Designing a minibinder against S100-A15A

How do you cover an oily patch of protein while also satisfying the charged and polar groups around it? That is the problem posed by our target, protein S100-A15A, whose helices present aliphatic and aromatic side chains alongside acids, bases and amides. We approach it with a helical minibinder of 65 residues.

Here is the target: MPDTPVEDSLFQIIHCFHHYAAREGDVETLSLEELKALLLDSVPRFMDTLGRRQPYYITELFRAADKNKDNQICFDEFLYILGKLVKDYHLQFHRQLCAHYCVQHSLY

And here is the starting binder: SEDEIISERISALEEQAREAKRRGDYFAMGLIAFLLSILWTQAAKRGNKENARRVDEIEERLQSN

The predicted pose of the binder on its target:
């Protein structure tokens, strides 16, 4: 049975997660360093558009998603991070407009 | 081939991107942009400049008003 576009998209996300989770330690979870590698090496175009290239942003996402404080991100927690990233991507258009407006007002 | 699979996935996301943008579905647009970035990286690693350029074009359309 051929995969639908939705199934292909889900498989791409799942595969990407497991590719990085399998590198070291628990093969079913991401460490902070594995999450950094995932976002900066596998989705650099997305991260460039988002405009938040500094690792501090990723560290805060990690901490917010690590609900049990074990310094590991399971797939469910990764989905929380993805939702936050996508939400911040949407807000970036507003921030681009706001940055233009704020530059004009910073001369006040 | 792997390049053809990547190319087919880019085409599917291009269609979804056009529809999401037409609807103003900004969450879908962001998710599509995330998926496109994965495909860009795969194309770049394989040295397929045409596929990488196609992703760049789709992303530009998603970011335009």
């Amino acid at each position: 049975m051929p995969d639908t576009p939705v199934e292909d998209s889900l498989f791409q996300i799942i595969h990407c997660f497991h590719h990085y989770a399998a590198r070291e330690g628990d093969v079913e979870t991401l460490s902070l360093e594995e999450l950094k590698a995932l976002l900066l090496d596998s989705v650099p175009r997305f991260m460039d558009t988002l405009g938040r290239r500094q690792p501090y942003y990723i560290t805060e996402l990690f901490r917010a998603a690590d609900k049990n404080k074990d310094n590991q991100i399971c797939f469910d927690e990764f989905l929380y991070i993805l939702g936050k990233l996508v939400k911040d991507y949407h807000l970036q258009f507003h921030r681009q407009l706001c940055a233009h407006y704020c530059v004009q007002h910073s001369l006040y | 081939s792997e390049d053809e699979i990547i190319s087919e996935r880019i085409s599917a996301l291009e269609e979804q991107a056009r529809e999401a943008k037409r609807r103003g579905d900004y969450f879908a647009m962001g998710l599509i942009a995330f998926l496109l970035s994965i495909l860009w990286t795969q194309a770049a690693k394989r040295g397929n400049k045409e596929n990488a350029r196609r992703v760049d074009e789709i992303e530009e359309r998603l970011q335009s008003n």

Every structure and every effect on binding that we discuss is a computational prediction, not a measurement.

At the outset, the binder's second helix lies against target Val43, Phe46, Leu82 and Val86. Its first helix reaches target Pro5 and Gln12, and its third offers Asp56 and Glu59 to target Arg45. A script chooses the substitutions, and each trial is built on the running best and compared with it.

1. Binding to the target under L13Y, G30A and F34L is predicted to be severely impaired. Beforehand, binder Phe34 nestles against target Val43, Phe46 and Leu82, while binder Leu13 and Gly30 only graze the surface. The variant cannot be placed reliably, so we have no new contacts to read. Losing the ring may matter, but so may the added bulk elsewhere. We keep the starting design.

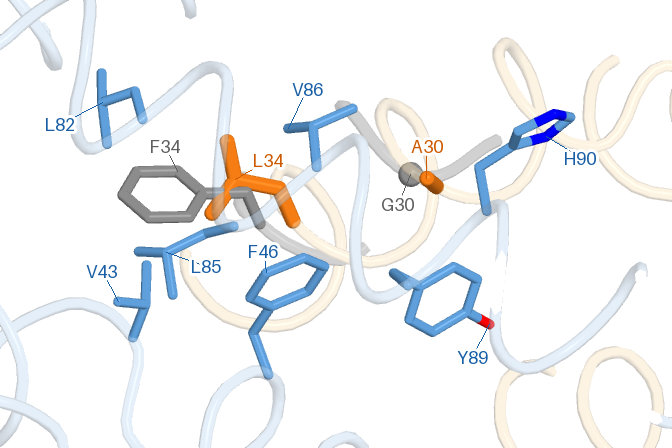
F34L and G30A near target Val43, Phe46, Leu82 and Val86, with old side chains in gray, new ones in orange and target residues in blue. These views use one predicted model apiece and draw its polar contacts as dashes; the description keeps to bonds found in a majority of the models.

2. In the A12V variant, the modelled interaction with the target is weakened. Ala12, on the binder's first helix, rests against target Pro5, and with valine there no dependable pose emerges. Perhaps a branched side chain is too bulky for this spot. Alanine stays.

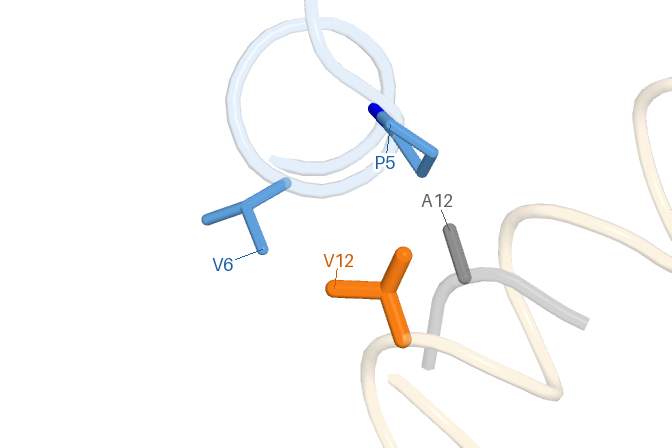
A12V beside target Pro5 and Val6.

3. Where S37D and I38M are made, the binder's predicted affinity climbs. On the second helix, Ser37 hydrogen-bonds to the backbone of target Val43, Arg45 and Phe46. Aspartate keeps the bonds to Arg45 and Phe46 and adds a salt bridge to that arginine. Binder Met38 retains isoleucine's contacts with target Cys16 and Val43 and also reaches Gln12. Among other shifts, binder Gln63 moves its hydrogen bond from target Thr49 to Tyr89. Both the matching charge and the longer, flexible chain plausibly help, though we cannot divide the credit. This becomes the running best.

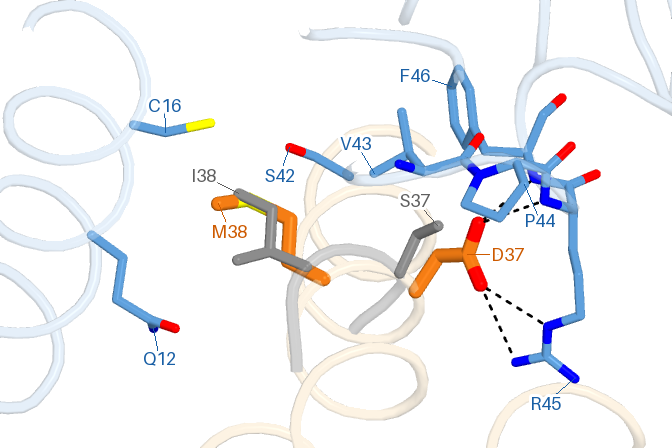
S37D and I38M with target Gln12, Cys16, Val43, Arg45 and Phe46.

4. In the presence of G30F, F34E and D37W, computed binding appears greatly diminished, and no credible complex forms. Glutamate brings a charge to the oily site of binder Phe34, tryptophan removes the acid paired with target Arg45, and phenylalanine puts a ring where the binder had no side chain. Any of these could be responsible, and we keep none.

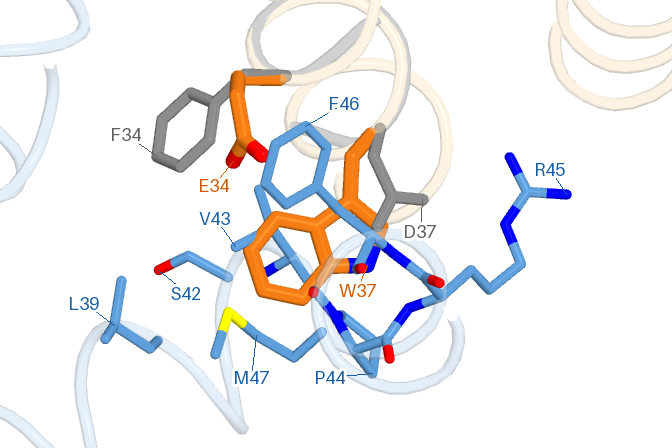
D37W and F34E, laid onto the earlier design's pose, near target Leu39, Val43, Arg45 and Phe46.

5. With Y26H introduced, the binder's predicted affinity holds about steady. Tyrosine and histidine both lean on target His90 from the start of the binder's second helix, which suggests that either ring can serve. The running best keeps its tyrosine.

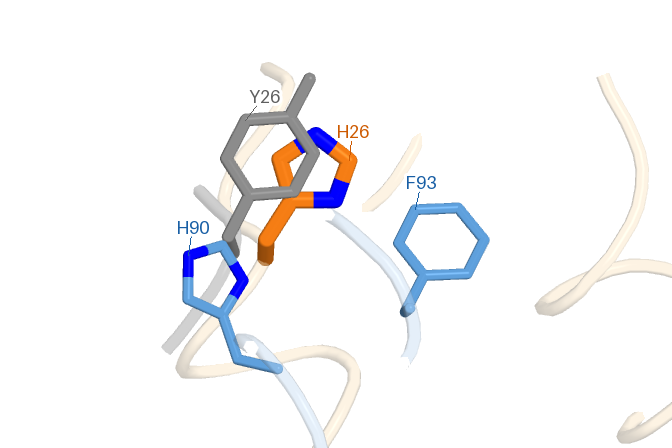
Y26H beside target His90 and Phe93.

6. Binding under Y26T, L35N and Q63V is expected to be badly impaired. In the running best, binder Tyr26 meets target His90, binder Leu35 covers target Ser9 and Ile13, and binder Gln63 hydrogen-bonds to target Tyr89. The variant has no trustworthy pose. Giving up a ring, a hydrophobic contact and a hydrogen-bonding group together is presumably too much, and we set it aside.

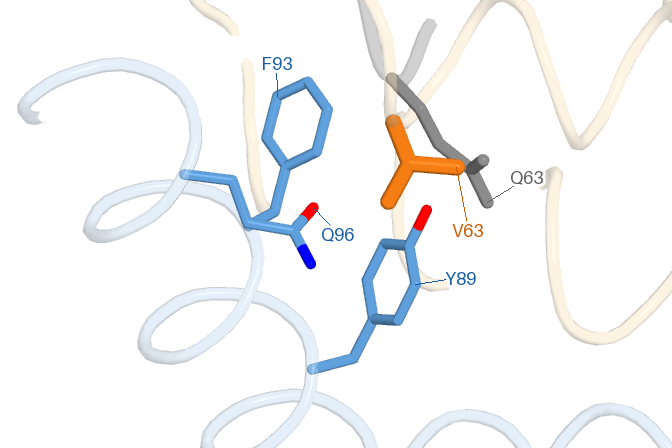
Q63V near target Tyr89, Phe93 and Gln96.

7. In the variant with A12G, Q16L and W40F, the predicted interaction is strengthened. On the first helix, Gln16 hardly reaches target Pro5, whereas leucine settles against both Pro5 and Val6. Binder residue 12, now glycine, gives up most of its contact with that proline. Binder Phe40 lies against target Arg45 as tryptophan did, and binder Leu31 gains contact with target Leu82. Matching leucine to a nonpolar patch is an attractive explanation, but it is not tested alone. All three substitutions go forward.

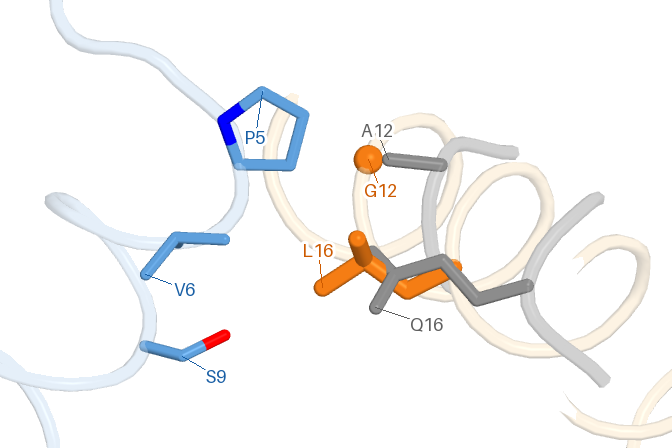
Q16L and A12G with target Pro5, Val6 and Ser9.

8. Where L39A is made, the computed affinity rises. The binder's Leu39, on the second helix, only brushes target Gln12, and alanine makes no lasting contact at all. But look at the neighbours: binder Arg9 gains a salt bridge to target Asp8, and binder Gln42 a hydrogen bond to target Gln12. Trimming the leucine may give these polar groups room to meet. This is our new running best.

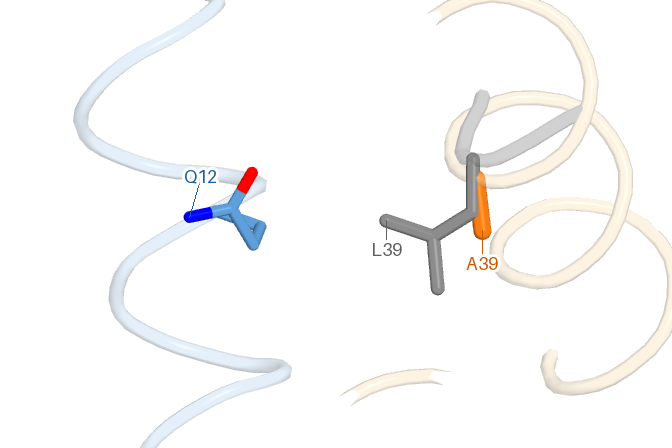
L39A near target Gln12.

9. In the presence of G30T and Q63H, modelled binding appears diminished. Binder Gly30 skims target Phe46, Val86 and Tyr89, while threonine presses against these and His90. Yet binder Leu31 loses target Leu82, and binder Ala33 loses target Tyr89. On the third helix, histidine also fails to keep glutamine's hydrogen bond to that tyrosine. Either substitution could be costly, and neither is kept.

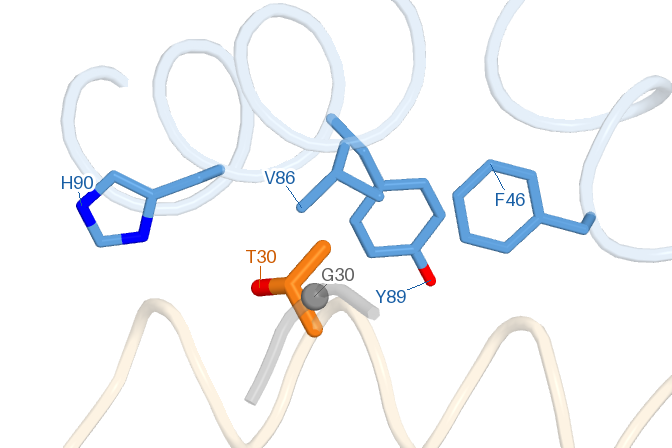
G30T among target Phe46, Val86, Tyr89 and His90.

10. With F40D and Q63F introduced, the predicted affinity falls sharply. Binder Asp40 trades the ring's packing against target Arg45 for a salt bridge, but binder Asp37 loses its own bridge, so the acids may be competing. Meanwhile, binder Phe63 cannot make glutamine's hydrogen bond and scarcely meets target Tyr89 and Phe93. We cannot separate these effects, and the running best stands.

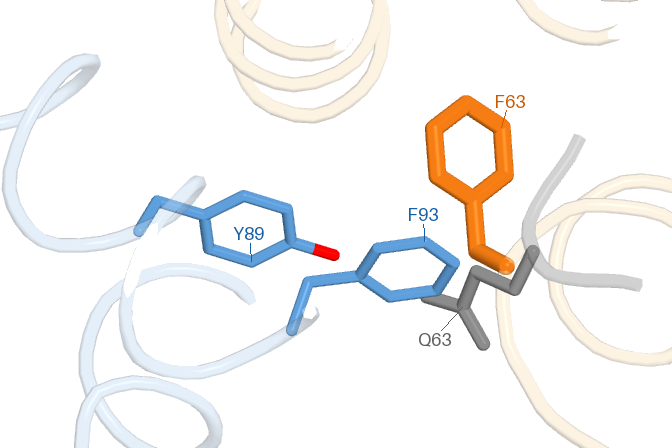
Q63F beside target Tyr89 and Phe93.

11. Binding under T41I is predicted to be strongly impaired. Thr41, on the binder's second helix, sits against target Ser42 and hydrogen-bonds to its backbone. Isoleucine is larger and has no hydroxyl, and the variant finds no convincing pose. We can infer that this spot suits a small polar side chain, and threonine stays.

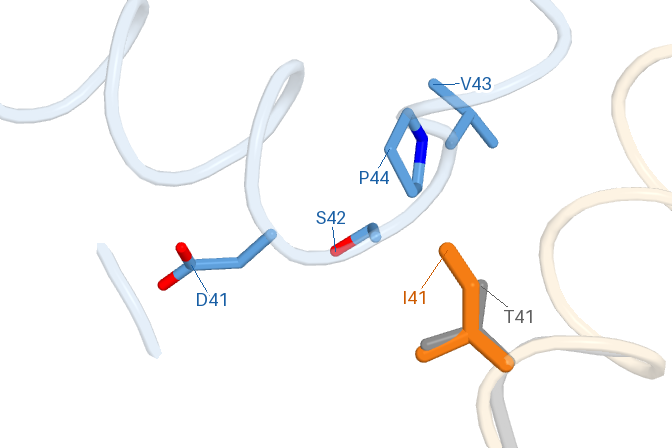
T41I, laid onto the earlier design's pose, near target Asp41, Ser42, Val43 and Pro44.

12. In the variant with G30T, K49T and Q63H, the computed interaction is weakened. Binder residue 49, on the third helix, has no stable contact as either lysine or threonine. The rest is familiar: binder Thr30 meets target Val86, Tyr89 and His90, binder Leu31 leaves target Leu82, and the hydrogen bond to target Tyr89 disappears. Nothing goes forward.

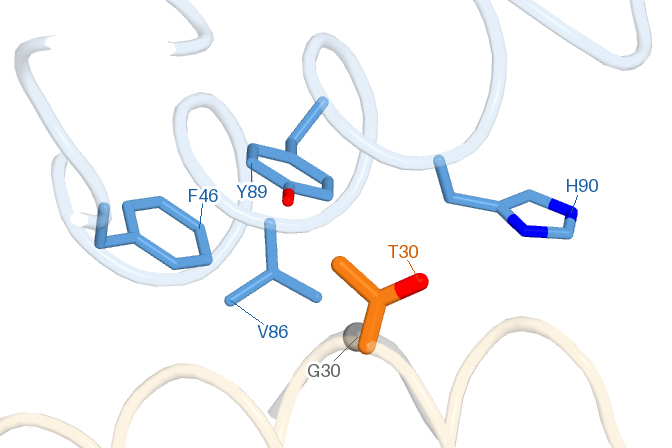
G30T with target Phe46, Val86, Tyr89 and His90.

13. Where G30T, A33I and Q63H are made, the expected affinity drops. Binder Ile33 touches target Phe46 and Tyr89, as alanine did, and binder Thr30 again adds packing. Binder His63 rests on target Phe93 without bonding to Tyr89. Along the second helix, however, Leu31 loses target Leu82, Phe34 loses target Leu39, and Asp37 loses its bond to the backbone of target Arg45. Extra bulk may be nudging the helix out of place. The running best is unchanged.

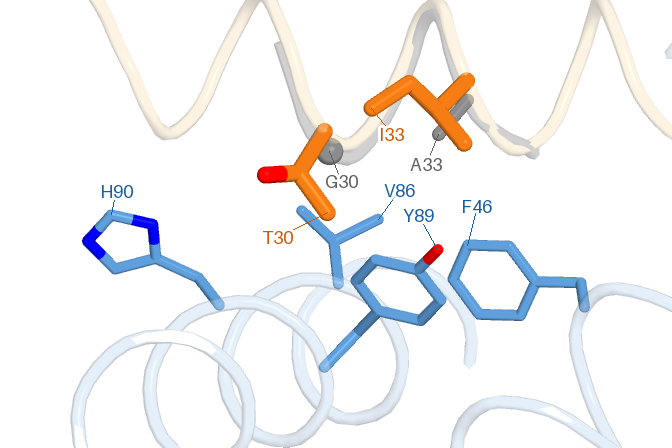
G30T and A33I facing target Phe46, Val86, Tyr89 and His90.

14. In the presence of G30T alone, predicted binding appears diminished. So threonine is enough to do harm, even with binder Gln63 intact. It fills the space by target Phe46, Val86, Tyr89 and His90, but binder Leu31 and Ala33 lose target Leu82 and Tyr89, respectively. Glycine probably lets the helix lie close, a reading that also fits the earlier variants containing alanine or phenylalanine here. We keep glycine.

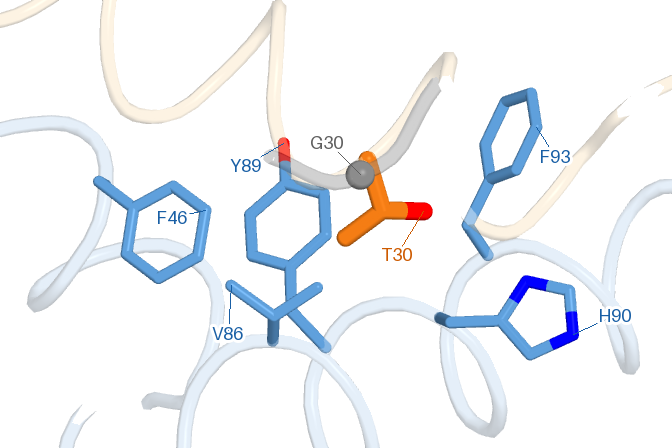
G30T near target Phe46, Val86, Tyr89, His90 and Phe93.

15. With R9Q, A33L and L35I introduced, the modelled affinity falls steeply, and the binder's placement becomes uncertain. Glutamine removes the charge that binder Arg9 offers target Asp8. Leucine enlarges binder Ala33 where it faces target Phe46 and Tyr89, and isoleucine reshapes the side chain covering target Ser9 and Ile13. We cannot say which matters most, and all are dropped.

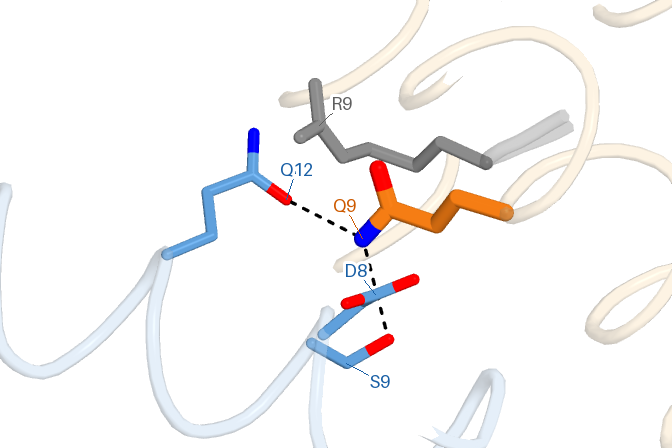
R9Q with target Asp8, Ser9 and Gln12.

16. Binding under R9K is predicted to be greatly impaired. Lysine keeps the positive charge on the first helix and still touches target Asp8 and Gln12, but the salt bridge to Asp8 is gone. Charge alone seems insufficient, and the pairing probably needs arginine's reach and its broad guanidinium group. Arginine stays.

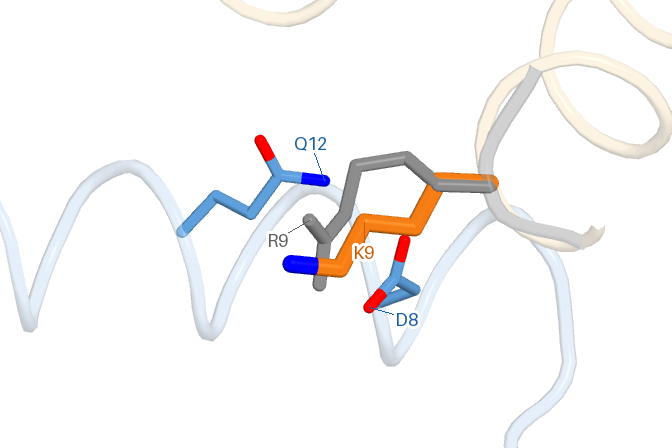
R9K beside target Asp8 and Gln12.

17. In the variant with G30A and F34V, the computed interaction is much weakened, with no reliable pose to inspect. Valine is probably too short to replace binder Phe34 among target Leu39, Val43, Phe46 and Leu82, and alanine may crowd the close approach at binder residue 30. The two effects are confounded, and neither substitution is kept.

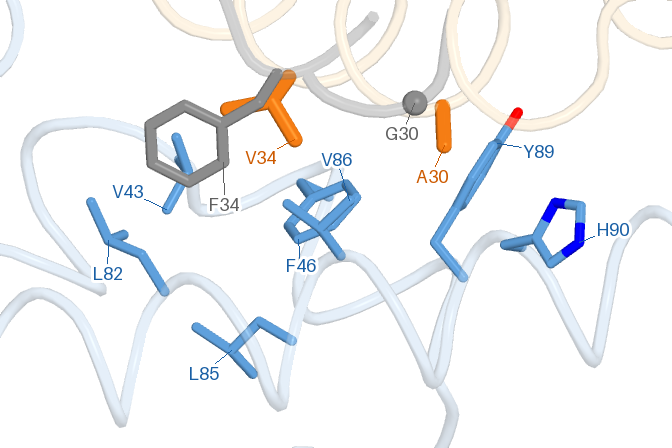
F34V and G30A near target Val43, Phe46, Leu82 and Val86.

The overall best is therefore the design from trial 8, carrying A12G, Q16L, S37D, I38M, L39A and W40F. It is predicted to bind far better than the start, and its interface is modelled with confidence.

Here is its sequence: SEDEIISERISGLEELAREAKRRGDYFAMGLIAFLLDMAFTQAAKRGNKENARRVDEIEERLQSN

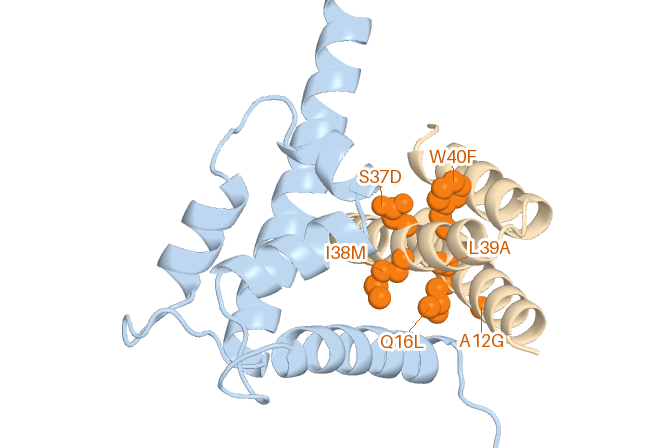
The whole final complex, with the target in pale blue, the binder in pale orange and the side chains that differ from the start as orange spheres.

So what does this target want? The predictions favor a hydrophobic face on the binder's second helix, with Phe34 against target Leu39, Val43, Phe46 and Leu82. Around it, binder Phe27 and Leu31 cover target Val86, binder Leu35 covers target Ile13, and binder Met38 reaches target Cys16. Toward the edges, binder Leu16 meets target Pro5, and either tyrosine or histidine at binder residue 26 suits target His90.

They also favor well-placed polar partners. Target Arg45 takes salt bridges from binder Asp37, Asp56 and Glu59, with binder Phe40 alongside. Target Asp8 pairs with binder Arg9, and the backbone of target Ser42 with binder Thr41. Binder Gln42 and Gln63 supply hydrogen bonds to target Gln12 and Tyr89, respectively.

Finally, they favor keeping binder positions 12, 30 and 39 small. Single substitutions argue against valine at 12, threonine at 30, lysine at 9 and isoleucine at 41. Combined substitutions argue, less decisively, against replacing binder Phe34 or Gln63, enlarging Ala33 or adding another acid at 40. Above all, avoid buying a new contact at the expense of those its neighbours already make.